The target is the Mutator protein from Bacillota.

Target sequence: MKLKQAYTVIYIKDKTTNKFLFLYRNKKKNDINHGKYIGIGGKIEPGESKDECIMREVYEETNLTLNTFYYMGEVRYIDIGSSTYEKMYVYYSDDYTGEIKECSEGTLKFMSEKEFYASPHWAEDKIFLDYALKNIPFKSVDYYYLNGFNFKTILLNR

Starting minibinder sequence: QRWRRKKEALLEAMESNEIFEDDEELRELYDKLKKAKTEEEYDEVVDKIIAAIERKEMEDENQ

The two are predicted to dock like this:
Amino acid sequence: MKLKQAYTVIYIKDKTTNKFLFLYRNKKKNDINHGKYIGIGGKIEPGESKDECIMREVYEETNLTLNTFYYMGEVRYIDIGSSTYEKMYVYYSDDYTGEIKECSEGTLKFMSEKEFYASPHWAEDKIFLDYALKNIPFKSVDYYYLNGFNFKTILLNR
Amino acid sequence: QRWRRKKEALLEAMESNEIFEDDEELRELYDKLKKAKTEEEYDEVVDKIIAAIERKEMEDENQ
């Protein structure tokens, strides 16, 4: 299968509140994520490592500088109809400096897990979030699609 | 039952995709999926569909 695009996402915890930083996508109408809370991240650029992408995206989107961050695992979104997939590398951090600033892509908000799951989000994300939000690595999650329908999901936790 | 709804949706998606008409193995797996009467049978056929797709991708890469 052909890789179409690689992404990163990170879940950043404020140790003092135990809340996670999410981005509410509300700035662009044609955004697939419009009206949902997602983690911080984006597309990996040519010549950029996944670690470099996380550092860049976090700074660009939040004005934070990560001191440490941990790789959690990979997610694949597999379209069997076109024989293509997209890949997302998932990270966790609870150690950063700086203060958040306005994001051009949406509204930043610190949320508890309970608050996040009560808000608009991608329902399928819970599978890997049960690991990532607790700083528990997983190996992979594969979502299999045909014509936009998720008909199979495979979790490898080790 | 949720697996039956998933089966119906998957069959509909397969019916609109030429790969499940043009390939004999995938066509046979479509027919097996249609006949599945238990969640176990559904899951087994789905796993075979994925395995067949992945094998065919490896064969095409070796061409």

All structures and binding outcomes described here are computed, and none comes from an experiment.

The first design makes the replacements p.Lys6Arg and p.Glu57Val in the binder. Lys6, in the first helix, lies against the target's Phe149, while Glu57, in the fourth, touches and hydrogen-bonds to the target's Ser83. Predicted binding is weaker, so the starting sequence remains the best design so far. Arginine keeps its neighbor and adds hydrogen bonds to the target backbone at Asn150 and Phe151, while valine trades the serine for the target's Met1. Either replacement could be responsible, but added hydrogen bonds evidently do not guarantee a gain.

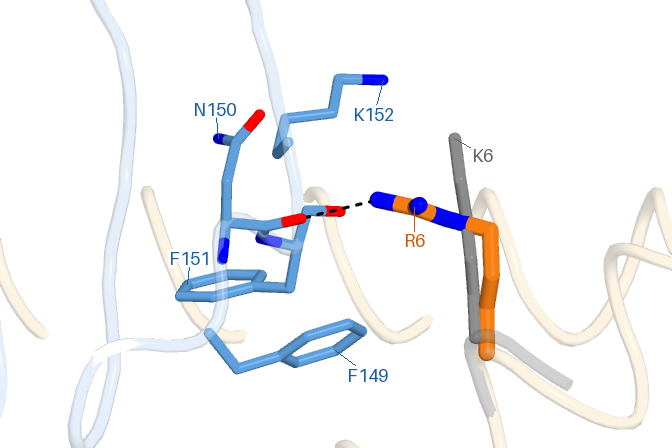
The replacement p.Lys6Arg is shown with target residues Phe149, Asn150, Phe151 and Lys152, with the old side chain gray, the new one orange and the target blue. Only one of the repeated predictions is pictured each time, with dashes for its possible hydrogen bonds; some don't hold up in repeat predictions, and the text doesn't count them.

The next design combines p.Ser16Lys and p.Val46Lys. The binder's Ser16 hydrogen-bonds to the target's Asn147, and its Val46 rests against the target's Phe151 and Lys152. The pair greatly underperforms in silico and is dropped. No reliable bound arrangement emerges. A positive charge in place of valine may be repelled by the target's lysine, though the loss of the serine could matter too.

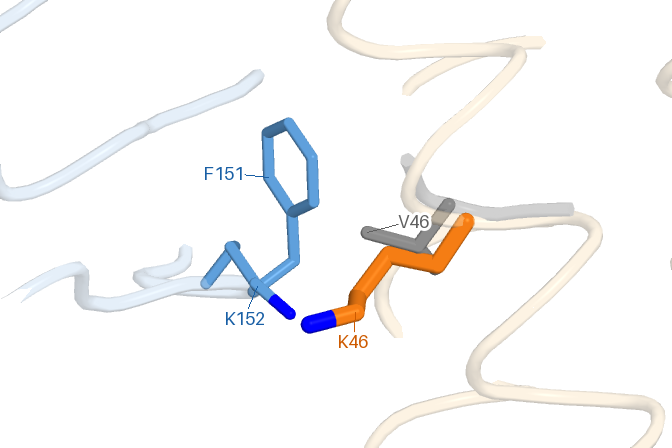
The replacement p.Val46Lys is overlaid on the earlier design's pose beside target Phe151 and Lys152.

With p.Lys6Asp, the binder lysine lying against target Phe149 becomes short and acidic. This is predicted to boost binding, and the variant becomes the best design so far. Aspartate touches the same ring, so the contacts do not explain the gain. One possibility is that a negative charge steadies the beginning of this helix, which is crowded with arginine and lysine.

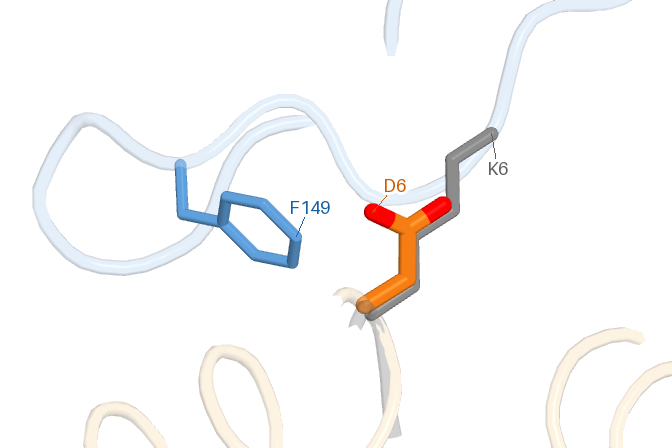
The replacement p.Lys6Asp is shown beside target Phe149.

Further along the first helix, p.Ala13Thr replaces an alanine that touches the target's Leu146. Predicted binding is much weaker, and alanine stays. Threonine reaches both Leu146 and Asn147 of the target. Elsewhere, binder Glu57 settles against target Ser83, but binder Asn17 leaves Leu146 and binder Glu61 loses a hydrogen bond to the backbone of target Met1. Threonine branches at its beta carbon, next to the backbone, which may strain the helix or shift its seating.

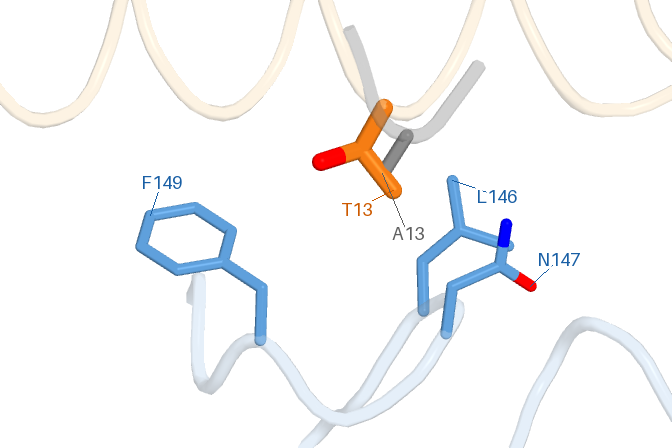
The replacement p.Ala13Thr is shown with target Leu146, Asn147 and Phe149.

The replacement p.Leu10Val shortens a first-helix side chain that nestles against the target's Phe149 and Phe151. It is predicted to diminish binding sharply and is not kept. The model cannot place this binder with confidence. Valine is still hydrophobic, but it probably lacks leucine's reach toward the rings, and its beta branch is less suited to a helix.

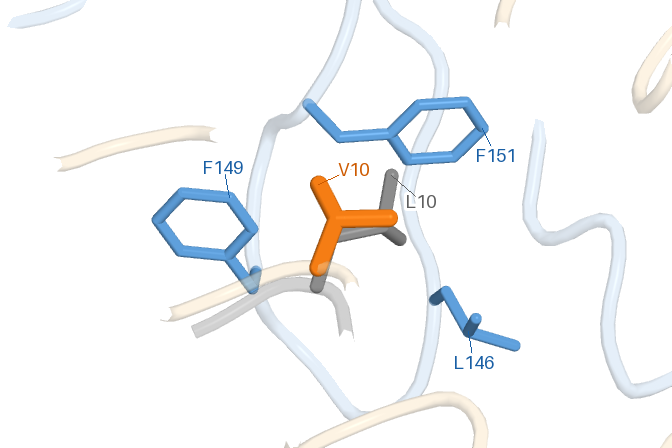
The replacement p.Leu10Val is shown with target Leu146, Phe149 and Phe151.

In the binder's fourth helix, p.Tyr42Met removes a ring that only grazes target Phe151. The design underperforms in silico, so tyrosine is retained. Methionine makes no lasting contact with the target, although binder Glu57 again comes to rest on target Ser83. The tyrosine may shield the edge of the hydrophobic patch or support the binder's own fold.

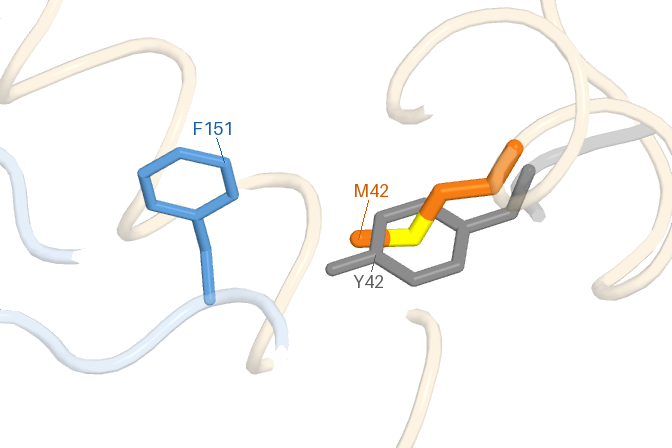
The replacement p.Tyr42Met is shown near target Phe151.

Another design returns to the binder alanine beside target Leu146, this time with p.Ala13Tyr. Predicted binding is far weaker, and the replacement is discarded. With no dependable model of the complex, the cause is uncertain, but a broad, rigid ring may not fit where the helix approaches the target so closely.

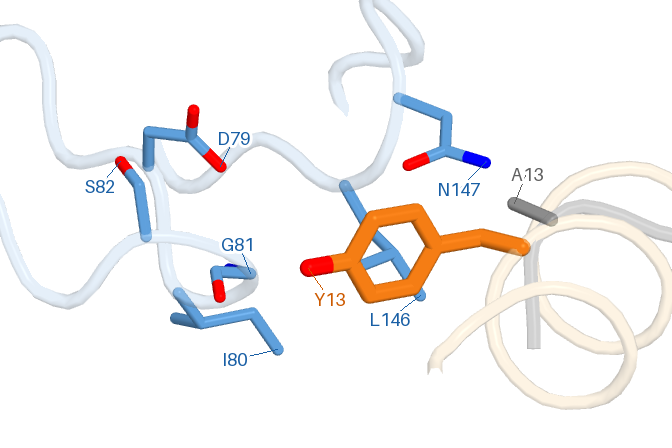
The replacement p.Ala13Tyr is overlaid on the earlier design's pose among target Asp79, Ile80, Gly81, Ser82, Leu146 and Asn147.

Adjacent binder positions change together in p.Ala9Phe and p.Leu10Phe. The alanine touches target Phe149, and the leucine touches both that ring and Phe151. Together they are predicted to diminish binding, and neither is carried forward. The new phenylalanines preserve those contacts, and the one at position 10 also meets target Leu146. The aromatic pair may be too bulky to seat well, though the effects of the two cannot be separated.

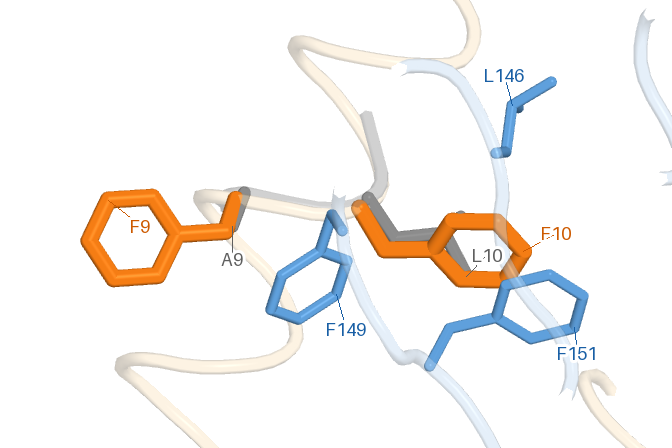
The replacements p.Leu10Phe and p.Ala9Phe are shown with target Leu146, Phe149 and Phe151.

The replacement p.Leu10Ile swaps the binder leucine against target Phe149 and Phe151 for its isomer. This design falls far behind the best design so far in silico, and leucine stays. As with valine, no trustworthy placement is found. Because isoleucine matches leucine in size and hydrophobicity, the result points to shape: branching next to the backbone seems poorly tolerated here.

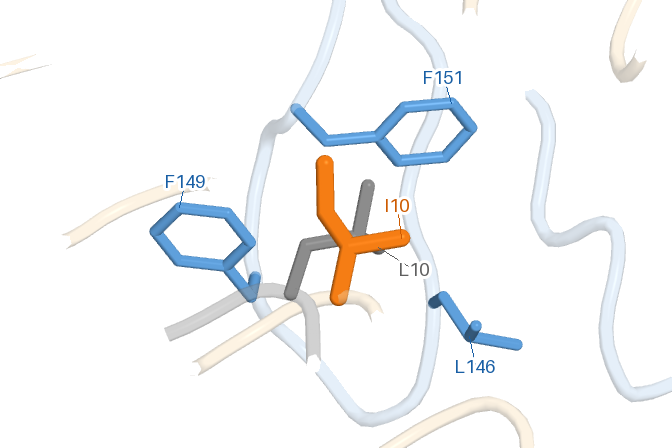
The replacement p.Leu10Ile is shown with target Leu146, Phe149 and Phe151.

Next, p.Ala9Arg lengthens the small binder residue beside target Phe149. Predicted binding is stronger, and Arg9 joins Asp6 in the best design so far. The contact partner is unchanged. Arginine may cover more of the ring with its flexible chain, and its charged group could interact with the aromatic face or with binder Asp6 one helical turn away, though neither interaction is established.

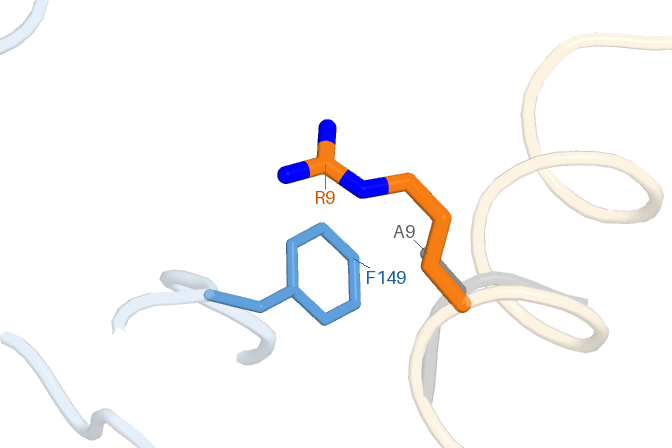
The replacement p.Ala9Arg is shown beside target Phe149.

The following design pairs p.Ala13Lys with p.Glu57Ala. Binder Ala13 touches target Leu146, while binder Glu57 now lies against target Met1 and hydrogen-bonds to its backbone and to target Ser83. The pair outperforms the best design so far in silico, and both replacements are carried forward. Lysine stretches along the target's Leu146, Asn147 and Phe149 and hydrogen-bonds to the backbone of Asn147. Ala57 gives up the hydrogen bonds but still touches Met1, which binder Ile53 now reaches too. A slender, flexible chain may fit at position 13 where threonine and tyrosine do not, but the gain cannot be assigned to either replacement alone.

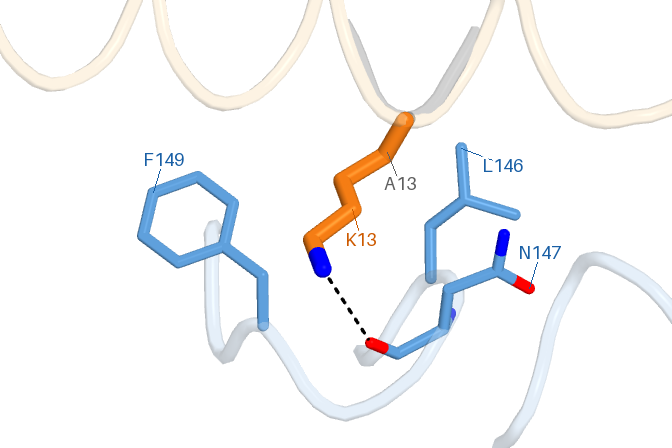
The replacement p.Ala13Lys is shown with target Leu146, Asn147 and Phe149.

The replacements p.Glu8Ala and p.Phe20Ile alter a binder glutamate with no steady target partner and a second-helix ring that rests on target Leu146. Predicted binding is weaker, and both are set aside. Neither new side chain holds a contact with the target. Binder Ile19 gains one with target Ile80, while binder Ile53 loses target Met1. Uncovering Leu146 is the likelier cause.

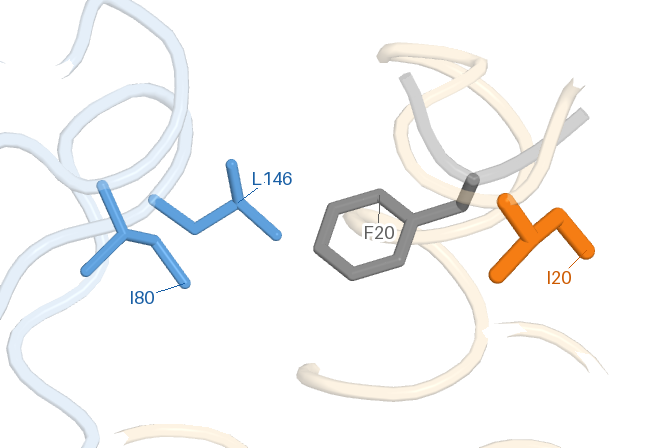
The replacement p.Phe20Ile is shown with target Ile80 and Leu146.

Another design couples p.Glu8Ala, at that same noncontacting position, with p.Glu54Tyr in the fourth helix, where the glutamate hydrogen-bonds to target Tyr144. Predicted binding is about the same, and the best design so far stands. Ala8 stays clear of the target. The new tyrosine preserves the hydrogen bond and leans on the target's Tyr144 and Met1, but binder Ala57 loses Met1, so the gain and loss may cancel.

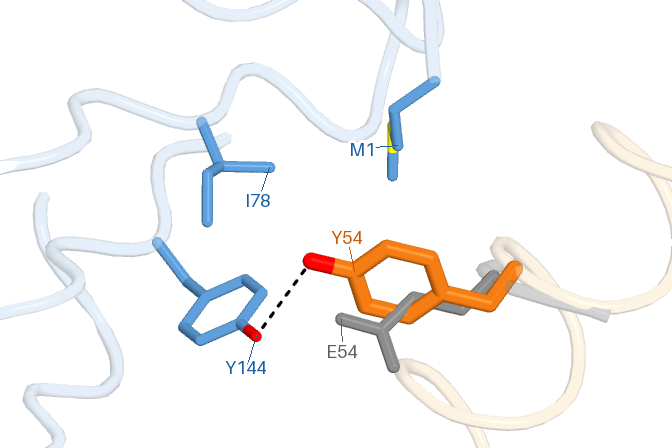
The replacement p.Glu54Tyr is shown with target Met1, Ile78 and Tyr144.

Made alone, p.Glu54Tyr again replaces the hydrogen-bond partner of target Tyr144. It performs on a par with the best design so far in silico and is not adopted. The same exchange of contacts recurs. Position 54 apparently needs no negative charge, and the comparison with the preceding design suggests that p.Glu8Ala has little effect.

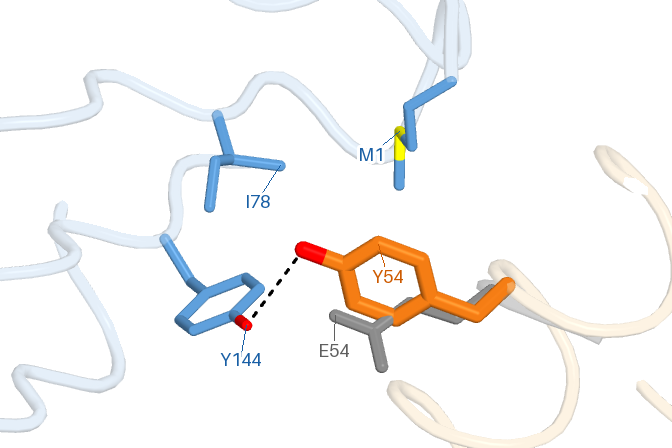
The single replacement p.Glu54Tyr is shown among target Met1, Ile78 and Tyr144.

A further design combines p.Glu54Tyr, opposite target Tyr144, with p.Gln1Leu at the binder's N-terminus, which makes no stable contact with the target. Predicted binding is essentially unchanged, and neither is kept. Tyrosine behaves as before, and leucine finds no partner, so its added hydrophobicity presumably goes unused.

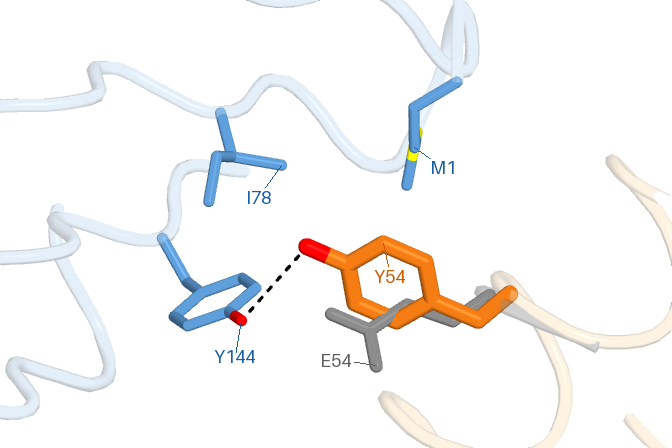
Target Met1, Ile78 and Tyr144 are drawn around the replacement p.Glu54Tyr.

The next pair is p.Lys13Thr and p.Ile19Tyr. Binder Lys13 spans target Leu146, Asn147 and Phe149 and hydrogen-bonds to the Asn147 backbone, whereas binder Ile19 only brushes target Ile80 and Gly81. The combination is predicted to diminish binding greatly and is rejected. Threonine keeps Leu146 and Asn147 but loses Phe149 and the hydrogen bond, and binder Leu10 slips off Leu146. The tyrosine merely skims target Ser83. The earlier threonine result makes position 13 the main suspect, although the tyrosine may contribute.

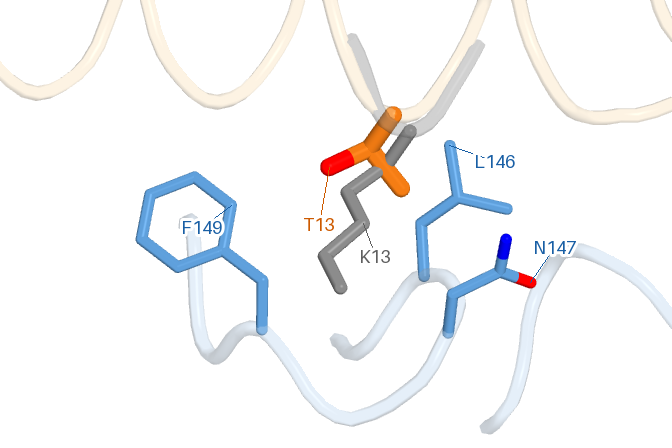
The replacement p.Lys13Thr is shown with target Leu146, Asn147 and Phe149.

In the design carrying p.Asp6Gln and p.Tyr42Trp, the outgoing aspartate touches target Phe149 and the outgoing tyrosine lightly meets target Phe151. It underperforms in silico, leaving the best design so far in place. Each new residue keeps its predecessor's partner, so the contacts offer no explanation. Losing the negative charge at position 6 would fit the earlier results, but the larger ring could also be a burden.

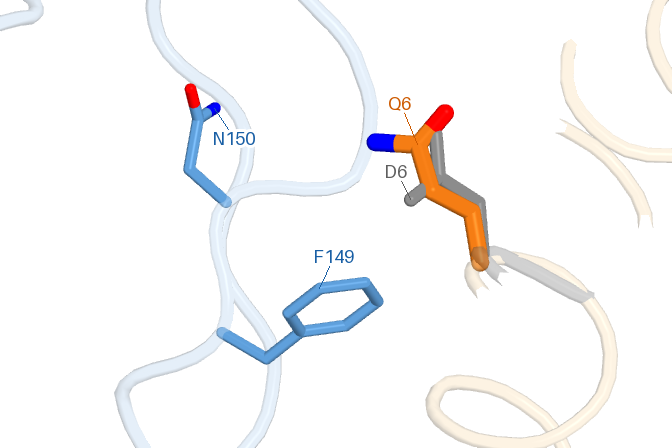
The replacement p.Asp6Gln is shown with target Phe149 and Asn150.

The replacement p.Phe20Ile is then made by itself, removing the binder ring that lies on target Leu146. Predicted binding is weaker, and phenylalanine stays. Isoleucine again holds no steady contact with the target, probably because it is too short. This replacement is therefore enough to account for the decline seen when it accompanied p.Glu8Ala.

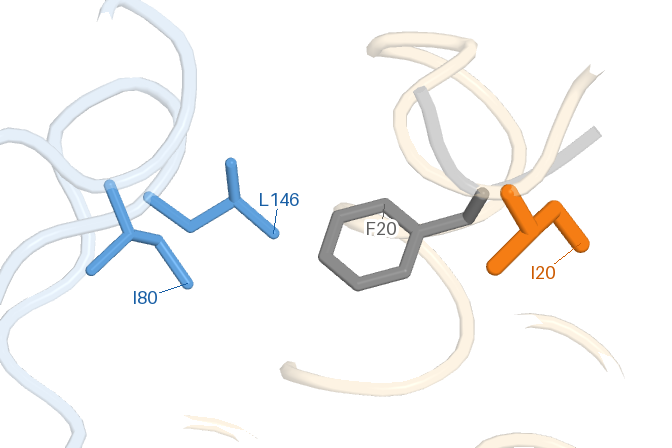
The single replacement p.Phe20Ile is shown near target Ile80 and Leu146.

The best design overall carries p.Lys6Asp, p.Ala9Arg, p.Ala13Lys and p.Glu57Ala. Its predicted binding is much stronger than that of the starting binder, and its interface is modelled with confidence.

Final minibinder sequence: QRWRRDKERLLEKMESNEIFEDDEELRELYDKLKKAKTEEEYDEVVDKIIAAIERKAMEDENQ

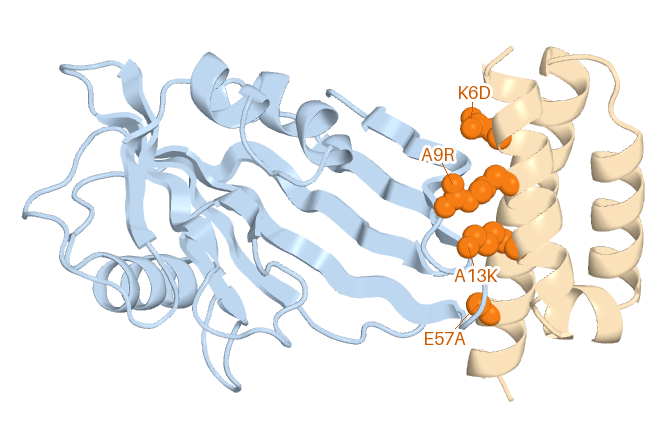
The whole final complex is shown with the target pale blue, the binder pale orange and the side chains that differ from the start as orange spheres.

The predictions favor a binder that covers the target's hydrophobic Leu146, Phe149 and Phe151 with side chains of the appropriate shape. In the binder, position 10 prefers leucine at the center of this patch, and position 20 needs the reach of a ring such as phenylalanine, joining Met14 and Asn17 on target Leu146. Around target Phe149, the binder does best with aspartate at 6 and arginine at 9. Lysine at 13, favored together with alanine at 57, combines packing with a hydrogen bond to target Asn147, which binder Ser16 also engages.

On the binder's fourth helix, the favored design has nonpolar Val46 and Ile50 against target Phe151 and Lys152, with binder Asp47 forming a salt bridge to that lysine. Binder Ile53 and Ala57 meet target Met1, and binder Glu61 hydrogen-bonds to its backbone, although most of these positions are not varied. Position 54 accepts glutamate or tyrosine as a hydrogen-bond partner for target Tyr144, and position 42 does best with tyrosine.

The predictions argue most strongly against beta-branched residues at binder positions 10 and 13, tyrosine at 13, and lysines placed together at 16 and 46. They also disfavor paired phenylalanines at 9 and 10, isoleucine at 20 and methionine at 42.